# Side-chain choices in an antibody against a histidine kinase

The target is a histidine kinase from Pseudomonadota, or possibly one domain of it. The site comprises a short loop, its flanking helices and a neighboring helical surface.

Target sequence: MNIVKKTLASFLVIAAALVSTSANANSAGDAKVRAAAEGTVAKVEEAVSLLDKGADKAEVLKALGEVRQLQKEFRYEQTERLRQKAGDKLKVARDEIEKGDANGAASLKATLDLYKEMLKVYLAAH

The binder is an antibody Fv with heavy (HC) and light (LC) chains.

Starting sequence: VH: QVQLQESGPGLVKPSQTLSLTCSFSGFSLFTSLMGVGWIRQPSGKGLEWLAHISGNDNKYYNPSLKSRLTISKDTSKNQVSLKITSVTAADTAVYFCAHIGSVFPFFGYWGQGTLVTVSS VL: DIQMTQSTSSLSASVGDRVTITCRASQSINDKLNWYQQKPGKAVKLLIYYAALLRSGVPSRFSGSGSGTDYTLTISSLQQEDFATYFCQQLYSIPLTFGQGTKLEIK

A model of the two together, with the target as the first chain:
């Protein structure tokens, strides 16, 4: 009996995920998620631009704080694992830049690649 | 838009003090980690780093020249100055100032350079 | 002092060629190496920092690689505008030092 219930729950979760991916992208909720997705990538691009311009550490860290806030609103079931991975890399990059670790530059650019991949996946479904 | 411009005397006599000014725009040295540095290039030769100064007023000098170099900043005017005492013909070069990155210290933006000739 | 050696002072190549410019440090510098481009009449331009990080706005045909003491700048498909002198520079220790430069001439 428990095996059958678990199997049915698994099918329902799969079906709900599939229905979720076919939802109308023009809803007010979808518009908010799209703005967060695009805003997150744009702000990470701003942070990379600041890095490549040699801007002050405080300015780079401020932009990364804004990324952290924006990416919290980038909620899409199909990218949630990738969002967690990108958030972890963002934290690594921020910590490295804070303490003056030269690896922070490489970590920040890798963070951008992850958020770009998230946006690419989101836009392909919407 | 970051821009830097060197100004200097063009011609200096041996034993005199060479004074250079870097005027910049598009950033401020108010912050503690950004900086401005000086690099020179004698005719037909490579680049030689001379000194740099950060927004928190840390100063770094090429040890081979340290006794003759003084770097300073005027944050309100967006200027950095370099003085080289007791000049000789060996100090004839194009002098560049450059912005120094905060997170990773690279020379990200350079001026066009100013030629200084030391001649009797 | 850390000496930076660019063993080739001048290099000739044709448009479309793959070009490699080398730089050797007298001791390990832990990827603390930058590449610059100098053209007559123009400001010096930073291309690559931390050995391999391409600066925003630099064409993707430029790449950097290497570790320890041996570093390379590669141009994958040479263009007319790539005629310039290329310098490596270490920031592992003071004094900051540059390679002698490699002048790239396009046939």
């Amino acid at each position: 009996m428990n095996i059958v219930k678990k199997t049915l729950a698994s099918f329902l979760v799969i079906a709900a995920a599939l229905v979720s991916t076919s939802a109308n992208a023009n809803s007010a909720g979808d518009a908010k998620v799209r703005a967060a997705a695009e805003g997150t990538v744009a702000k990470v691009e701003e942070a990379v631009s600041l890095l490549d311009k040699g801007a002050d550490k405080a300015e780079v860290l401020k932009a990364l704080g804004e990324v952290r806030q924006l990416q919290k609103e980038f909620r899409y079931e199909q990218t949630e694992r990738l969002r967690q991975k990108a958030g972890d890399k963002l934290k690594v990059a921020r910590d490295e830049i804070e303490k003056g670790d030269a690896n922070g530059a490489a970590s920040l650019k890798a963070t951008l690649d992850l958020y770009k991949e998230m946006l690419k996946v989101y836009l392909a479904a919407h | 838009q970051v821009q830097l411009q060197e100004s200097g005397p063009g011609l200096v006599k041996p034993s005199q003090t060479l004074s250079l000014t870097c005027s910049f725009s598009g950033f401020s040295l108010f912050t503690s980690l950004m900086g401005v540095g000086w690099i020179r290039q004698p005719s037909g030769k490579g680049l030689e780093w001379l000194a740099h100064i950060s927004g928190n007023d840390n100063k770094y000098y090429n040890p081979s020249l340290k006794s003759r170099l003084t770097i300073s900043k005027d944050t309100s005017k967006n200027q950095v100055s370099l003085k080289i005492t007791s000049v000789t013909a060996a100090d004839t070069a194009v002098y560049f100032c450059a912005h120094i990155g905060s997170v990773f210290p690279f020379f990200g933006y350079w001026g066009q350079g100013t030629l200084v000739t030391v001649s009797s | 002092d850390i000496q930076m050696t660019q063993s080739t002072s001048s290099l000739s190549a044709s448009v479309g060629d793959r070009v490699t410019i080398t730089c050797r440090a007298s001791q390990s510098i832990n990827d603390k190496l930058n590449w610059y481009q100098q053209k007559p009449g123009k400001a010096v331009k930073l291309l690559i920092y931390y050995a391999a990080l391409l600066r925003s706005g630099v064409p993707s045909r430029f790449s950097g690689s290497g570790s320890g003491t041996d570093y390379t700048l590669t141009i994958s498909s040479l263009q007319q505008e790539d005629f310039a002198t290329y310098f490596c520079q270490q920031l592992y220790s003071i004094p900051l030092t540059f390679g002698q430069g490699t002048k790239l001439e396009i046939k």

All structures and outcomes here are computational predictions rather than measured results. Numbering is sequential along each chain, and antibody residues are marked HC or LC.

In the predicted starting complex, CDR-H1 and CDR-H3 meet the target loop G54–D56, while CDR-L2 faces target D52 and the helix running from A102 to K109. Each design is compared with the reference, the best sequence so far.

## 1. HC position 104

Mutation of F to L at position 104, in CDR-H3, is strongly disfavored by the calculation. HC F104 rests against target A102, whereas the leucine design cannot be placed reliably. A broad aromatic ring may cover this small residue better than a branched chain does.

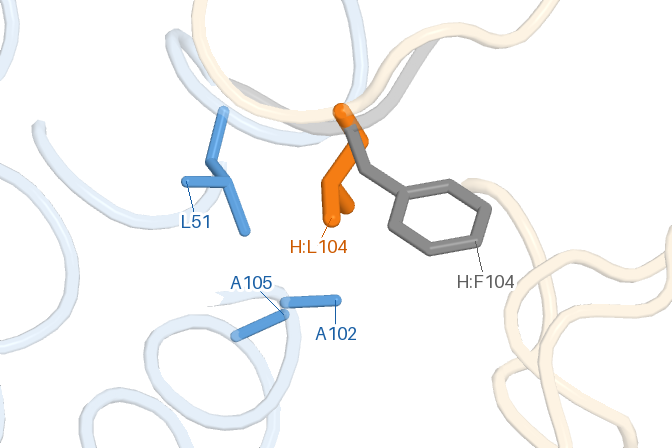
HC F to L at position 104 with target L51, A102 and A105; close-ups show the old side chain in gray, the new in orange and the target in blue. Only one of the repeated predictions is pictured each time, with dashes for its possible hydrogen bonds; some don't hold up in repeat predictions, and the text doesn't count them.

## 2. LC position 55

Changing R to K at position 55, in CDR-L2, gives a much poorer predicted binder. LC R55 lies against target D52 and hydrogen-bonds to its backbone. Lysine keeps the charge but yields no dependable model, suggesting that the reach and geometry of the guanidinium group matter.

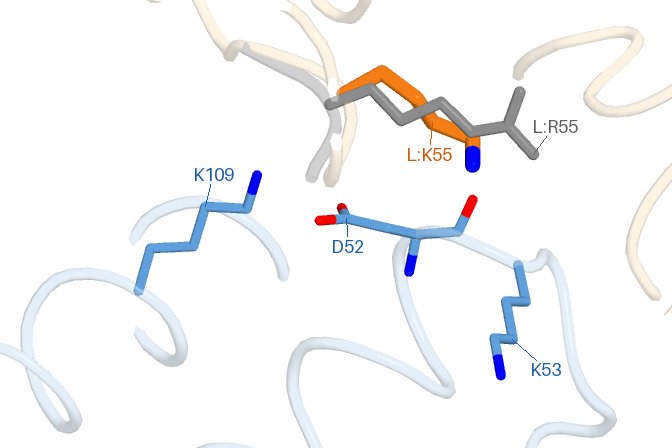
LC R to K at position 55, overlaid on the reference pose, with target D52, K53 and K109.

## 3. HC position 33

With L to G at position 33, in CDR-H1, the antibody is predicted to bind more tightly. The leucine's contact with target K57 gives way to a hydrogen bond from the glycine backbone to target D56. HC M34 also gains contact with target G54, while LC Y49 loses its hydrogen bond to target K109. Glycine's small size and flexibility may let the main chain approach the aspartate. This design becomes the reference.

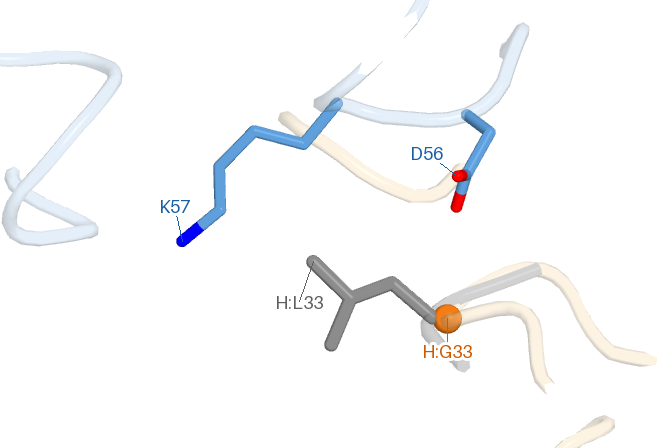
HC L to G at position 33, with target D56 and K57.

## 4. HC position 58

The predicted effect of N to D at position 58, in CDR-H2, is positive. Neither residue touches the target consistently, so contacts do not explain the gain; a longer-range effect of the negative charge is one possibility. The reference now carries HC G33 and HC D58.

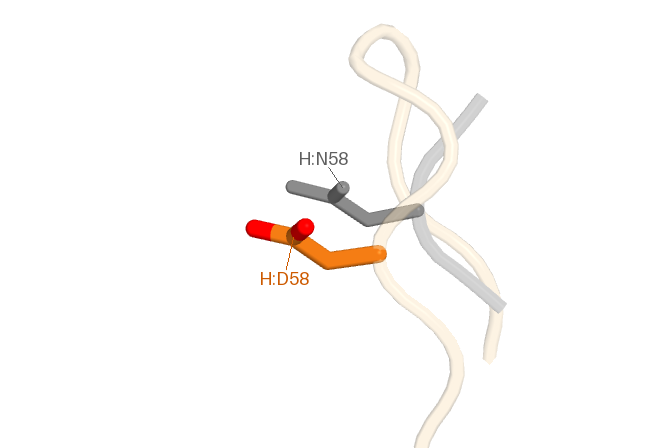
HC N to D at position 58, with no target residue near enough to draw.

## 5. HC position 102

The calculation strongly disfavors S to G at position 102, in CDR-H3. HC S102 sits against target D56, and its hydroxyl hydrogen-bonds to the backbone of target K57. Glycine loses these interactions, keeping only the main-chain bond to target G54, and HC V103 parts from target V60. New contacts from HC H99 and HC F104 apparently cannot compensate. The serine side chain probably helps seat the loop.

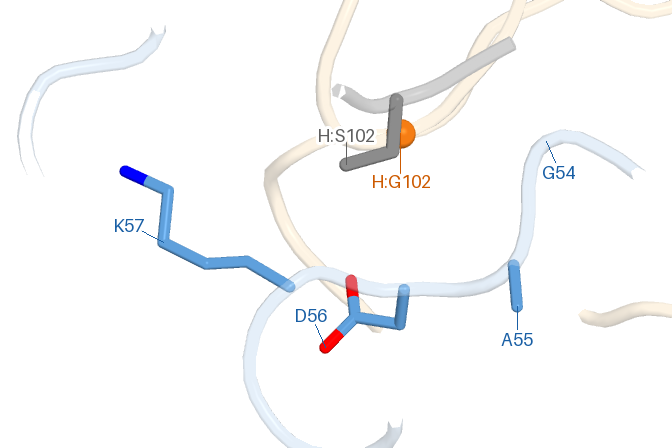
HC S to G at position 102, with target G54 through K57.

## 6. HC position 106

A design with F to Y at position 106, in CDR-H3, is predicted to bind far more weakly. HC F106 lies over target D52 and G54; with tyrosine, the arrangement of the complex is uncertain. The added hydroxyl may lack room or a hydrogen-bonding partner.

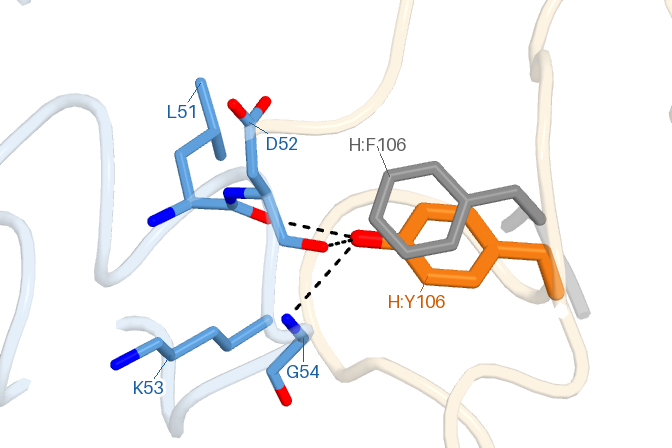
HC F to Y at position 106, with target L51 through G54.

## 7. LC position 54

Mutation of L to W at position 54, in CDR-L2, has a large negative predicted effect. The hydrogen bond from this residue's backbone to target K109 survives. However, LC Y50 loses its packing and hydrogen bond with target N103, and HC V103 leaves target V60, even as HC F104 and HC F106 gain contacts. The bulky indole seems to disturb the fit beyond its own position.

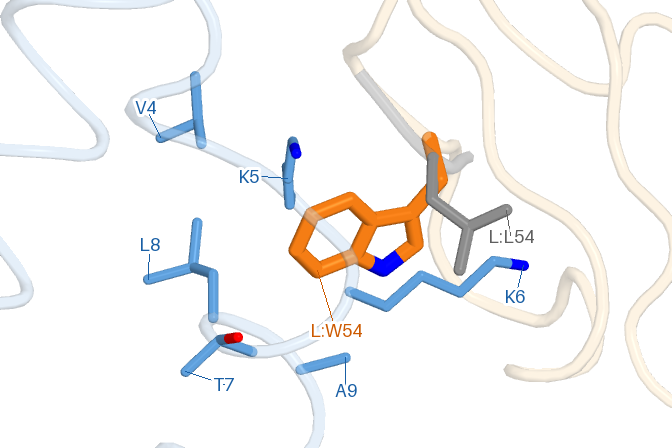
LC L to W at position 54, with the reference overlaid on the new pose and target V4 through A9 drawn.

## 8. HC position 102

Changing S to A at position 102 produces a far poorer predicted binder. No trustworthy complex emerges. Like glycine, alanine lacks the hydroxyl that bonds to the backbone of target K57, so smallness alone appears insufficient here.

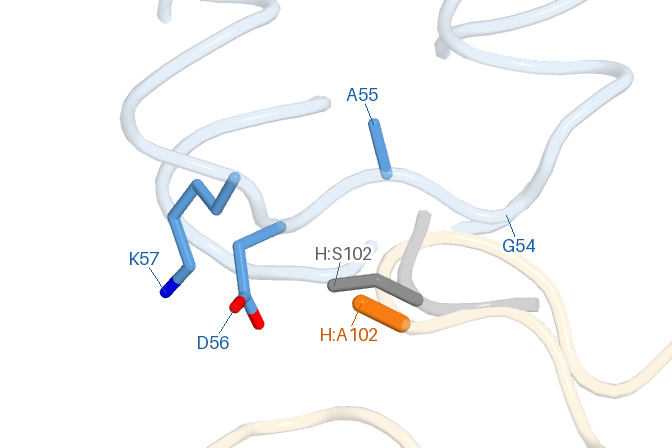
HC S to A at position 102, with target G54 through K57.

## 9. HC position 103

For V to L at position 103, in CDR-H3, the predicted effect is strongly negative. HC V103 nestles among target L51, K57, V60 and I97, a largely hydrophobic cluster, of which leucine retains only I97. HC S102 switches its hydrogen bond from target K57 to D56, and LC Y50 loses its bond to target N103. The extra carbon probably prevents full seating, despite the similar chemistry.

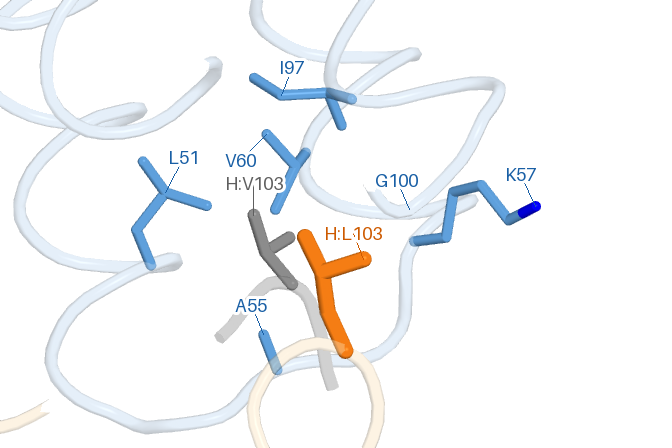
HC V to L at position 103, with target L51, K57, V60 and I97 among the residues drawn.

## 10. HC position 32

Mutation of S to T at position 32, in CDR-H1, is essentially neutral in the calculation. Either residue only grazes target D56, which may explain why an added methyl group matters little. The reference keeps serine.

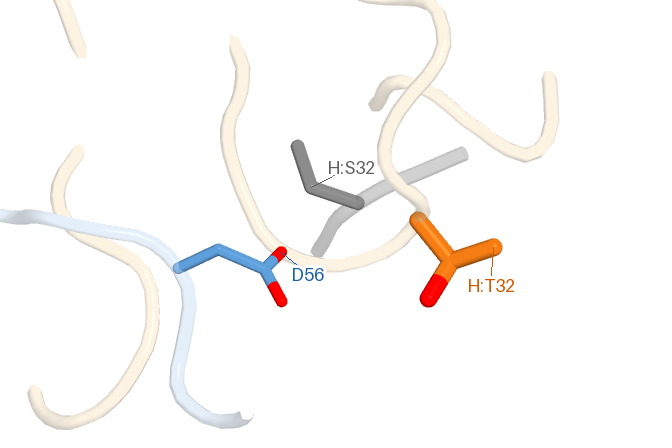
HC S to T at position 32, with target D56.

## 11. LC position 53

With L to H at position 53, in CDR-L2, the antibody is predicted to bind much more weakly. LC L53 spans target A105, A106 and K109. Histidine keeps only A105 of these and adds a hydrogen bond to target D52. Heavy-chain contacts shift too, with HC F104 leaving target A102 for L51, G100 and D101. The new polar bond seems a poor exchange for nonpolar coverage of the helix.

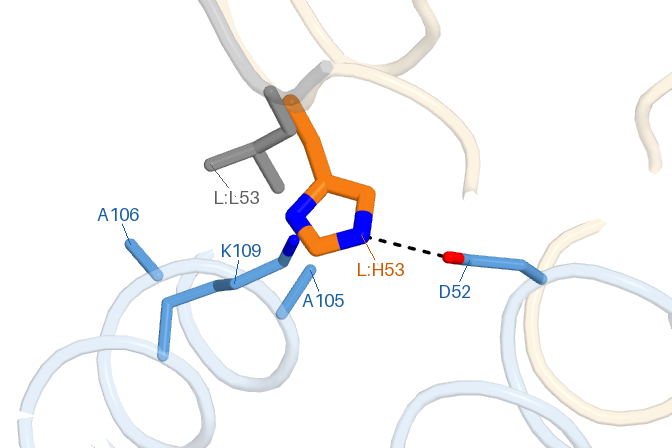
LC L to H at position 53, with target D52, A105, A106 and K109.

## 12. LC position 56

Changing S to D at position 56, in CDR-L2, is heavily disfavored by the calculation. LC S56 hydrogen-bonds to target D52 through backbone and side chain alike, while the mutant finds no convincing placement. Replacing a hydroxyl with a carboxylate probably removes a donor and sets like charges together.

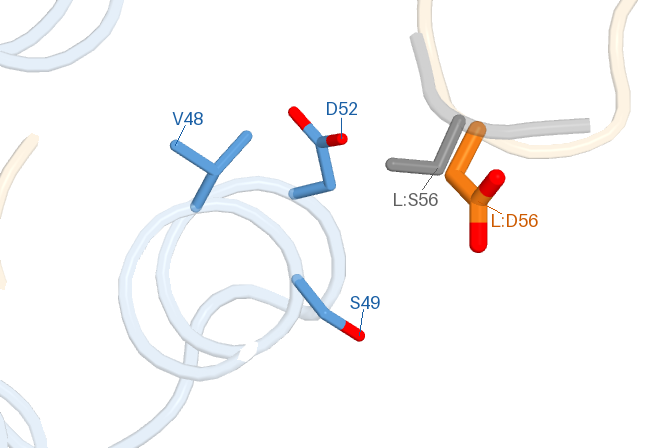
LC S to D at position 56, with target V48, S49 and D52.

## 13. HC position 103

The design carrying V to F at position 103 is a much poorer predicted binder. Its model is too uncertain to assign contacts. Taken with the leucine result, this suggests that the space among target L51, K57, V60 and I97 is too tight for larger side chains.

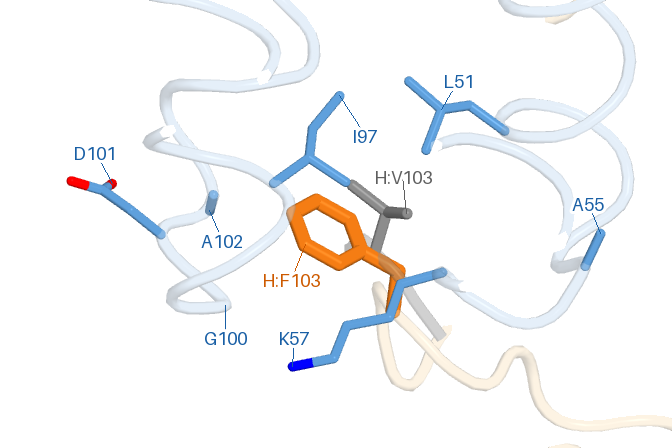
HC V to F at position 103, with target residues including L51, K57 and I97.

## 14. LC position 55

The predicted effect of R to Q at position 55 is large and negative. Glutamine can donate hydrogen bonds, but it is shorter and uncharged and may not reach the backbone of target D52 as arginine does. No reliable structure is available to check this.

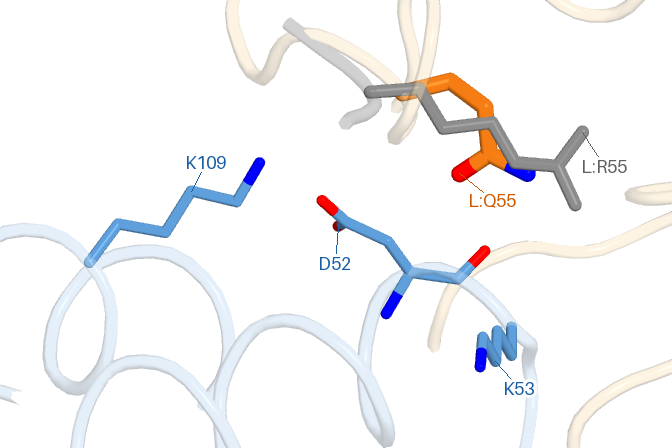
LC R to Q at position 55, overlaid on the reference pose, with target D52, K53 and K109.

## 15. LC position 55

Mutating R to L at position 55 gives a design predicted to bind far more weakly. Its placement is unresolved, and a leucine side chain cannot hydrogen-bond to target D52. Together, the substitutions here suggest that charge, polarity and bulk are each insufficient without arginine's shape.

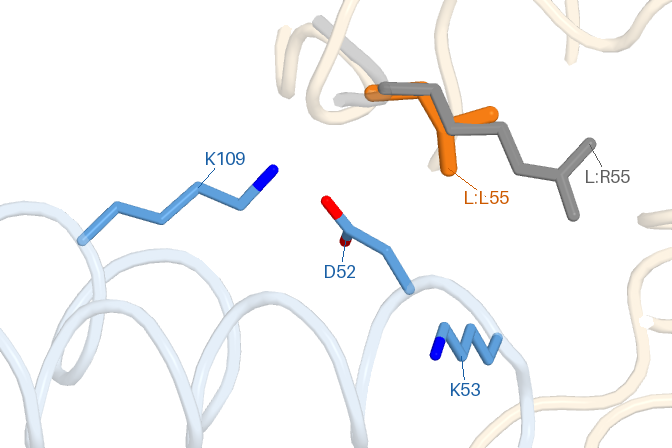
LC R to L at position 55, with target D52, K53 and K109.

## 16. HC position 101

Mutation of G to F at position 101, in CDR-H3, is sharply disfavored by the calculation. HC G101 just brushes target G54, and the mutant gives no well-defined complex. That slight contact explains little, but a ring could crowd the interface or distort the antibody loop.

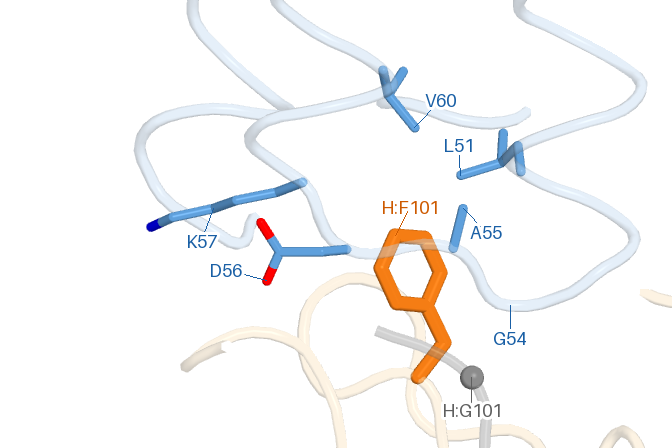
HC G to F at position 101, with target L51, G54 through K57, and V60.

## The resulting antibody

The best of the series is design 4, combining L to G at position 33 with N to D at position 58, both in HC. It is a far better predicted binder than the start, although confidence in its modelled interface is moderate.

Final sequence: VH: QVQLQESGPGLVKPSQTLSLTCSFSGFSLFTSGMGVGWIRQPSGKGLEWLAHISGNDDKYYNPSLKSRLTISKDTSKNQVSLKITSVTAADTAVYFCAHIGSVFPFFGYWGQGTLVTVSS VL: DIQMTQSTSSLSASVGDRVTITCRASQSINDKLNWYQQKPGKAVKLLIYYAALLRSGVPSRFSGSGSGTDYTLTISSLQQEDFATYFCQQLYSIPLTFGQGTKLEIK

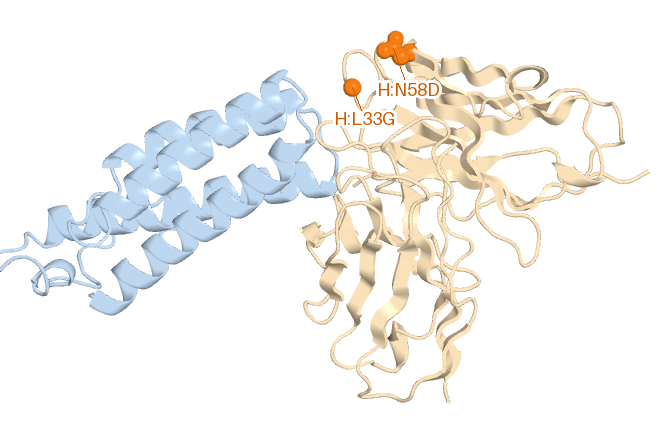
The final complex, with the target pale blue, the antibody pale orange and side chains that differ from the start as orange spheres.

The predictions favor a closely fitted CDR-H3: glycine at HC 101, a small hydroxyl at HC 102 for the backbone of target K57, a compact valine at HC 103 for the hydrophobic cluster, and phenylalanines at HC 104 and 106. In CDR-L2, they favor leucine at LC 53 against the helix, with arginine at LC 55 and serine at LC 56 as donors to target D52. LC Y49 and LC Y50 add hydrogen bonds in the model but are not varied.

Outside this core, the calculation prefers glycine at HC 33 and aspartate at HC 58, and tolerates threonine at HC 32. It argues against extra bulk at HC 101, HC 103 or LC 54, against an acid facing target D52, and against assuming that a conservative mutation is safe at the center of the interface.